A methionine sits midway along a helix of nucleoid-associated protein CL917_10340, from Myxococcia, and the greasy side chains of a 63-residue minibinder crowd around it. All the structures and binding outcomes that follow are computed rather than measured.

Target sequence: MSSPDLGKMLEQAQRMQERMASLQEELALRRYEATSGGGMASAVVTGQLRVLELRIEPGLIQDGDAAMIQDLAAAAVNAALEKAQQGVQNELAQLQQSMGLPGVPGMGGGGR

Starting binder: SDDEPPSEEDVLALFFDYLVRRLFGGRVSRYLEELERAARGLPRRTVEAFERLVRAFEEAQRR

This is the structural model for those sequences.
């Protein structure tokens, strides 16, 4: 591959990096929320998989069942993380499609 | 075949995978495994063109 071809591809690579960095910034601000126990526990996480908030209903705390509190908190956090991971993968797939790239290299060859 | 000119689309798709690994890493590990599996079937010249692109990109980033 000659230098002119590499230069063109480098420009496209830099544009791709800019769009992906922008997506990463957007995901850091995005919130994913899930609940457990019918709403007795809830969690909020970011698209960078950081836990921002965990809420436990006061009534659950007043009951004093530490095992239930711990189980419901873990369930809410894990459910929120699952949503965030799916959201990140969905956004990456959409970005890849918007740039006209095959979803799996070599599978679609020069098709699209 | 391995001697065909590199496909620009495939090179850029490999570069997309490289950026995902660099920026998102473990948050998308299953997605990355699928991309890696597909990459093993790509022609040698395409992989070589991708490697040259990565080196040029990293050089251009200047610390």

That methionine is the target's M20. The binder's first helix covers it and reaches back to M9, its second lies against V88, Q89 and L92, and its third meets the stretch from L6 to Q17. Throughout, a "position" is the binder's, while names like M20 are the target's unless marked otherwise. Each variant is built on the parent sequence, the best design so far.

## Positions 15, 19 and 38

The mutations are F to E at position 15, L to F at 19 and A to L at 38. In helix 1, the phenylalanine touches A13 and the leucine M16, Q17 and M20; the helix 2 alanine has no steady partner. There is reason to expect that this variant binds far more weakly. It finds no reliable placement on the target, perhaps because charge and bulk intrude on a snug, nonpolar patch.

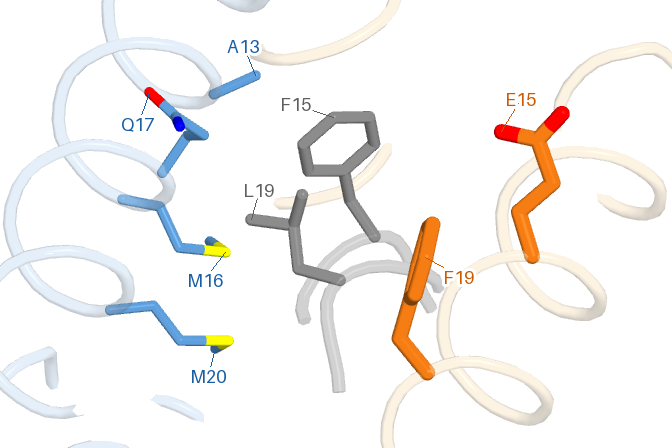
L to F at 19 and F to E at 15, overlaid on the parent's pose, with old side chains gray, new ones orange and target A13, M16, Q17 and M20 blue. The close-ups each come from a single predicted structure, whose polar contacts are dashed; the description keeps to bonds found in a majority of the models.

## Position 59

E to A at position 59 trims a helix 3 glutamate with no lasting target contact. For this mutation, the model expects binding to hold. The alanine also stays clear of the target, which probably explains the indifference. The parent stays.

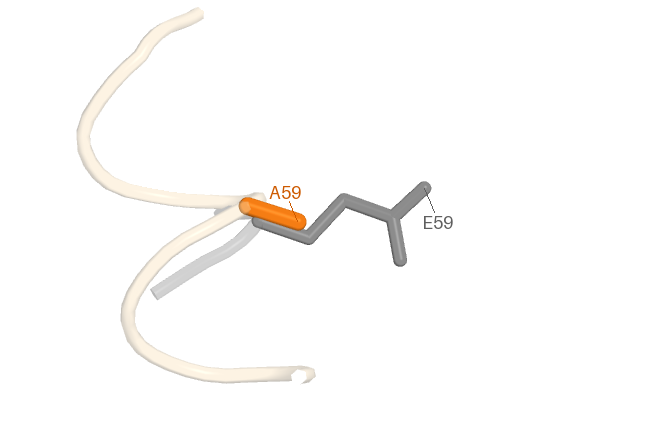
E to A at 59, with no target residue near enough to draw.

## Position 42

L to M at position 42 changes a loop residue without a regular partner. Engineered into the parent sequence, it is predicted to preserve binding. Methionine finds no steady contact either, so the site seems peripheral, and the mutation is left behind.

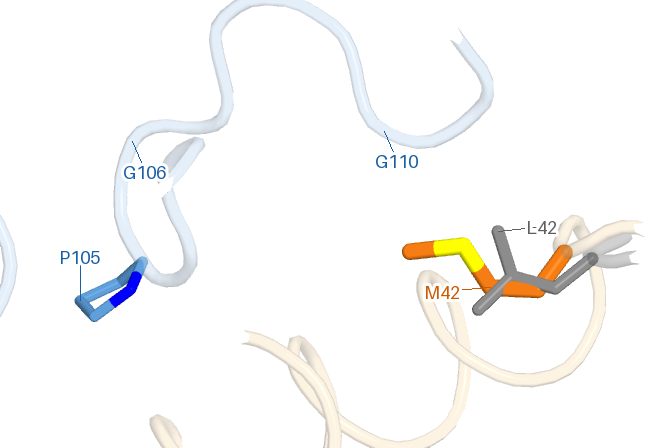
L to M at 42, with target P105, G106 and G110.

## Positions 23, 27 and 28

This variant combines L to H at position 23, R to A at 27 and V to A at 28. The helix 1 leucine touches M20 and makes a backbone hydrogen bond to Q24; in helix 2, the arginine meets L49 and the valine V88, Q89 and L92. The model flags the trio as probably tighter, and it becomes the parent sequence.

Histidine keeps leucine's contacts, reaches A21 and hydrogen-bonds to Q17 and Q24, plausibly suiting this polar rim. Alanine still meets L49 from 27 but only grazes V88 and L92 from 28, and binder R30 gains a salt bridge to E82. No single mutation can take the credit.

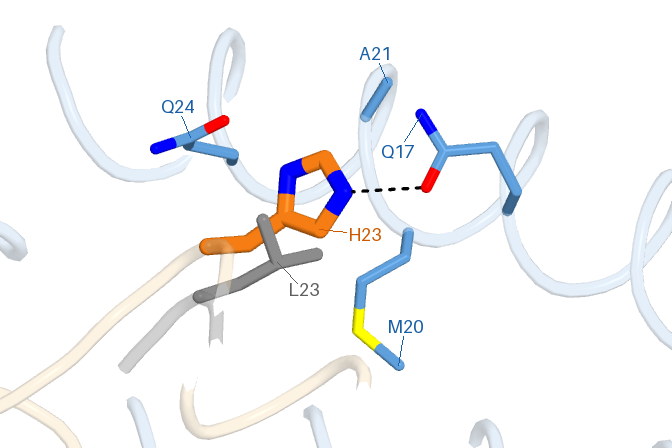
L to H at 23, with target Q17, M20, A21 and Q24.

## Positions 15 and 27

F to K at position 15 and A to D at 27 replace residues resting on A13 and L49, respectively. There is reason to expect much weaker binding. No dependable complex emerges, possibly because both mutations push charges against nonpolar partners.

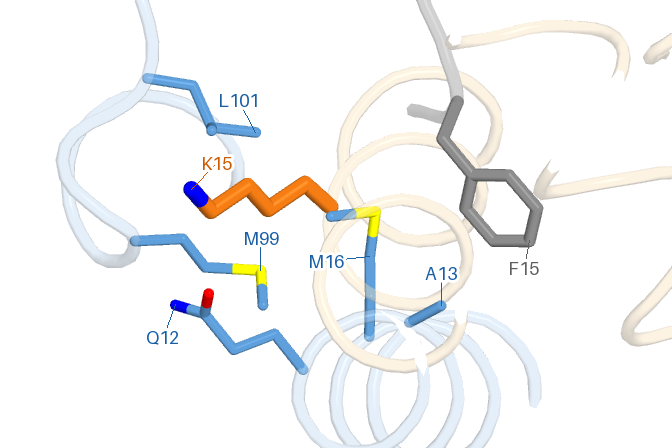
F to K at 15, overlaid on the parent's pose, with target Q12, A13, M16, M99 and L101.

## Positions 28 and 34

In helix 2, A to R at position 28 replaces a light touch on V88 and L92, and E to R at 34 a hydrogen bond to Q89. For this pair, the model expects binding to hold, and the parent stays. Neither arginine settles on the target, suggesting the old contacts matter little.

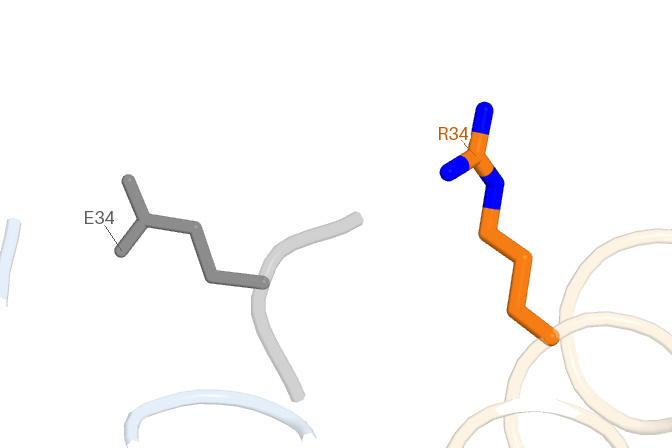
E to R at 34, with the parent overlaid on the new pose and no target residue near enough to draw.

## Positions 23 and 30

H to L at position 23 removes the side chain bonded to Q17 and Q24, while R to T at 30, in helix 2, removes the partner of E82. Engineered into the parent, they are predicted to preserve binding and are not kept. Leucine retains M20 and the backbone bond to Q24, and threonine leans on Q89. The lost polar contacts appear replaceable.

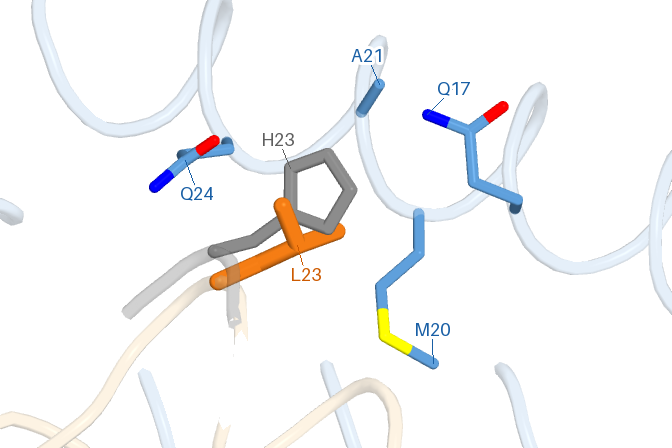
H to L at 23, with target Q17, M20, A21 and Q24.

## Positions 11, 13 and 56

V to A at position 11 and A to S at 13, both in helix 1, join A to G at 56 in helix 3. The old residues touch M9, P102 and L6, respectively. The model flags this set as probably looser. All three replacements merely skim the target, and binder F57 loses L10 and A13. Thinner packing is a likely cause, and glycine may also destabilize its helix.

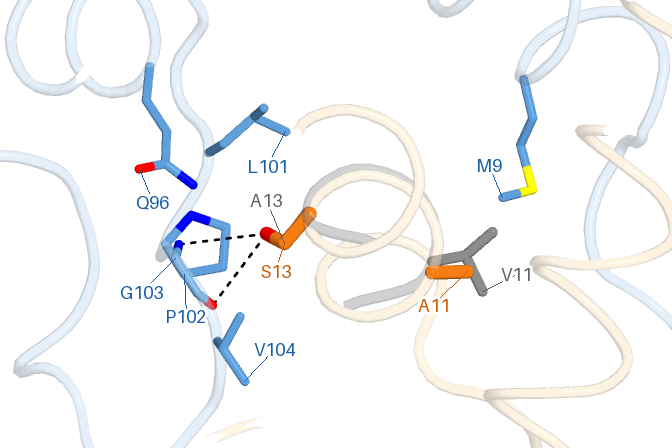
A to S at 13 and V to A at 11, with target M9, Q96 and L101 through V104.

## Positions 15 and 30

F to Y at position 15 and R to Y at 30 alter the partners of A13 and E82. There is reason to expect that they weaken binding. The tyrosines meet A13 and Q89, respectively, but the salt bridge goes, binder H23 loses a hydrogen bond to Q24, and binder L53 and A56 lose L6. The fit may be shifting.

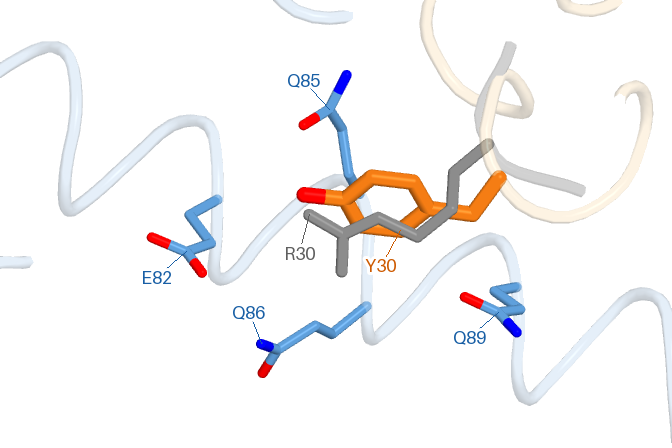
R to Y at 30, with target E82, Q85, Q86 and Q89.

## Position 15

Now F to Y at position 15 comes alone, adding just a hydroxyl to the ring against A13. The model expects binding to fall sharply. The ring still meets A13, while binder L53 loses L6. Burying a hydroxyl may be costly here, though the contacts do not explain why the preceding pair suffers less.

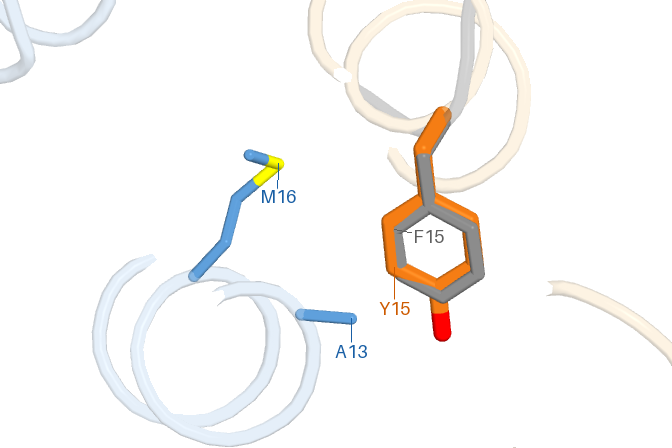
F to Y at 15, with target A13 and M16.

## Positions 26, 52 and 53

G to F at position 26, in helix 2, accompanies R to I at 52 and L to M at 53, in helix 3. The glycine brushes L49 and Q85, the arginine brushes L6, and the leucine nestles among L6, M9, L10 and A13. Engineered into the parent, these mutations loosen predicted binding. Phenylalanine rests on L49, but isoleucine has no steady partner and methionine keeps only M9 and A13. Losing L6 and L10 may outweigh the gain.

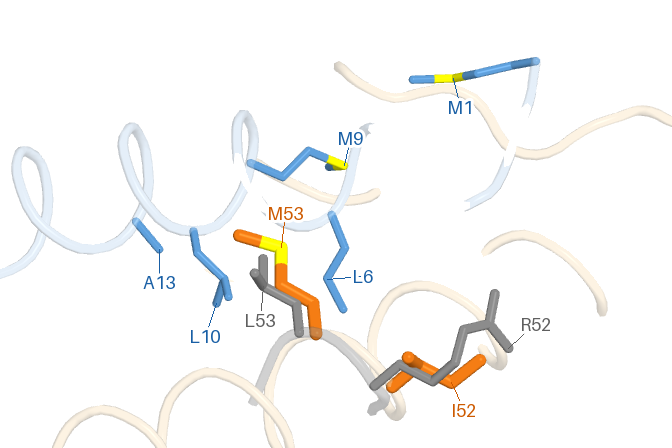
L to M at 53 and R to I at 52, with target M1, L6, M9, L10 and A13.

## Positions 8 and 31

E to F at position 8 replaces a helix 1 glutamate that salt-bridges K8 and touches M9. Y to F at 31 replaces a helix 2 tyrosine that hydrogen-bonds to Q96 and meets Q89, L92, V104 and M107. The model flags the pair as probably tighter, and both carry forward.

Position 8 now lies against M1, D5 and M9, while 31 keeps only L92. Shedding polar groups beside greasy residues may help, but the two effects cannot be separated.

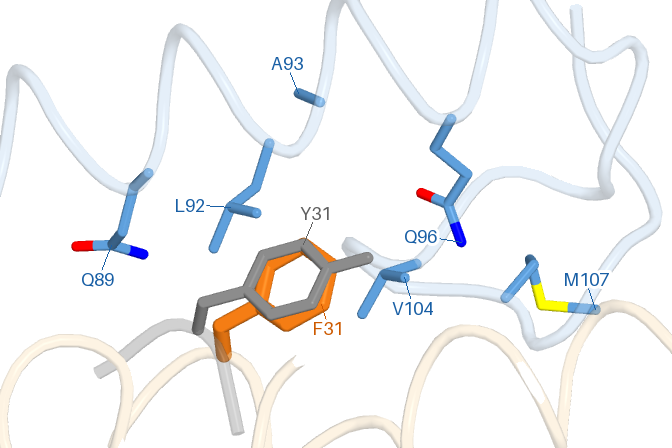
Y to F at 31, with target Q89, L92, A93, Q96, V104 and M107.

## Position 35

L to Q at position 35 changes a helix 2 leucine that now only grazes Q96. There is reason to expect stronger binding, and this variant becomes the parent sequence. Glutamine rests against V104, and binder E34 gains a hydrogen bond to Q89. A polar side chain may better suit this edge of the interface.

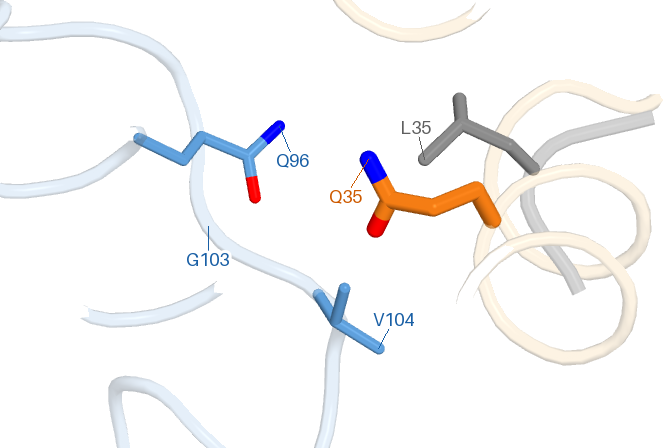
L to Q at 35, with target Q96, G103 and V104.

## Positions 13 and 20

In helix 1, A to F at position 13 enlarges the residue on P102, and V to L at 20 the one between M20 and L92. For this pair, the model expects binding to fall. Both keep their partners, but binder L12 loses M9, hinting that the bulk displaces the helix.

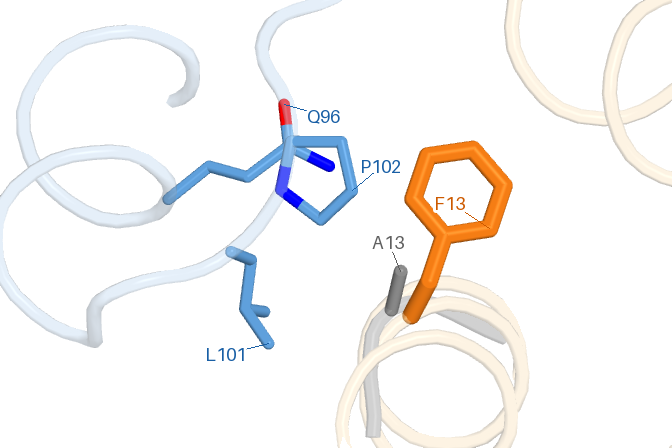
A to F at 13, with target Q96, L101 and P102.

## Positions 8, 28 and 31

The mutations are F to L at position 8, A to L at 28 and F to L at 31. The first ring touches M9, the alanine skims V88 and L92, and the second ring meets Q89 and L92. Engineered into the parent, they are predicted to loosen binding greatly. The leucines meet M9, V88 and M107, respectively, while binder L12 loses M9 and binder V20 loses M20. Leucine may fill the rings' space poorly, or crowd position 28.

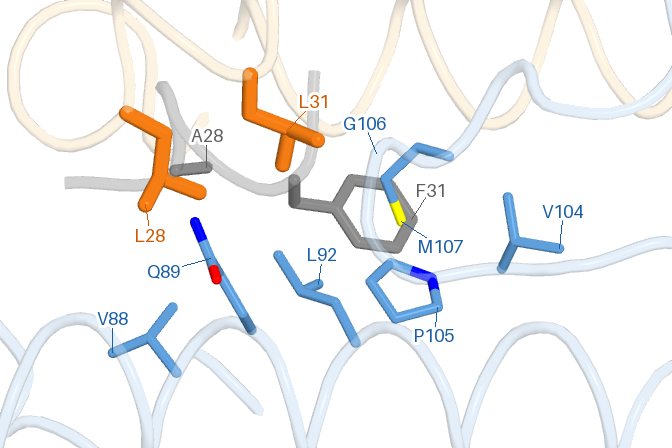
F to L at 31 and A to L at 28, with target V88, Q89, L92 and V104 through M107.

## Position 11

V to F at position 11 puts a ring where valine sits against M9. The model flags it as probably far looser. Phenylalanine still touches M9, but binder L12 loses M9 and Q12, and binder H23 its hydrogen bond to Q17. The ring seems to wedge helix 1 away.

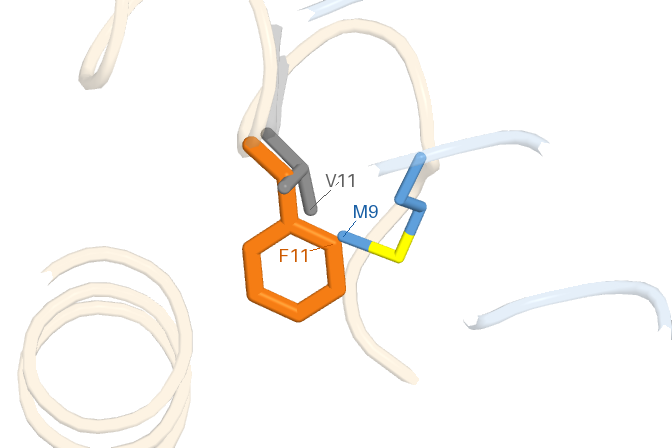
V to F at 11, with target M9.

## What the predictions favor

The best design is the variant that introduces L to Q at position 35, and it is predicted to bind far better than the start. It also carries binder F8, H23, A27, A28 and F31.

Final binder: SDDEPPSFEDVLALFFDYLVRRHFGGAASRFLEEQERAARGLPRRTVEAFERLVRAFEEAQRR

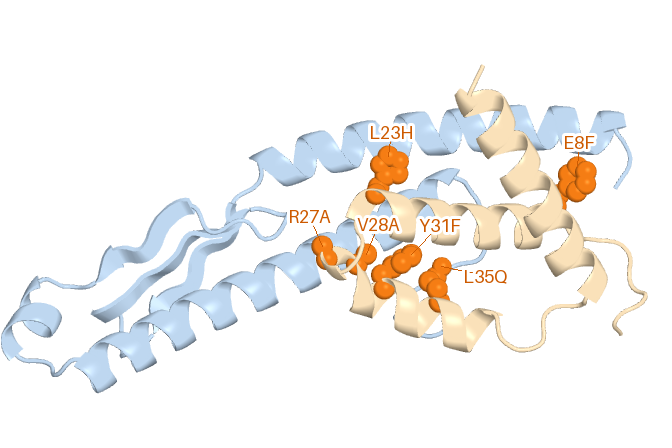
The final complex, with the target pale blue, the binder pale orange and side chains that differ from the start as orange spheres.

The predictions favor a closely fitted, nonpolar face on helix 1. Binder F16, L19, V20 and F24 surround the target's M20, while binder F8, V11 and L12 cover its M9. From helix 3, binder L53, A56 and F57 cover the target's L6, L10 and A13. Phenylalanines at 8 and 31 are favored as a pair, the latter against L92. Polar residues suit the edges: glutamine at 35 helps on its own, and histidine at 23 fits between Q17 and Q24 without appearing essential.

The clearest preferences are for phenylalanine over tyrosine at 15 and valine over phenylalanine at 11. With less certainty, since the mutations come in groups, the predictions also argue against charge at 15, extra bulk at 13, 19 and 20, smaller residues at 11 and 56, methionine at 53, and leucine in place of the rings at 8 and 31.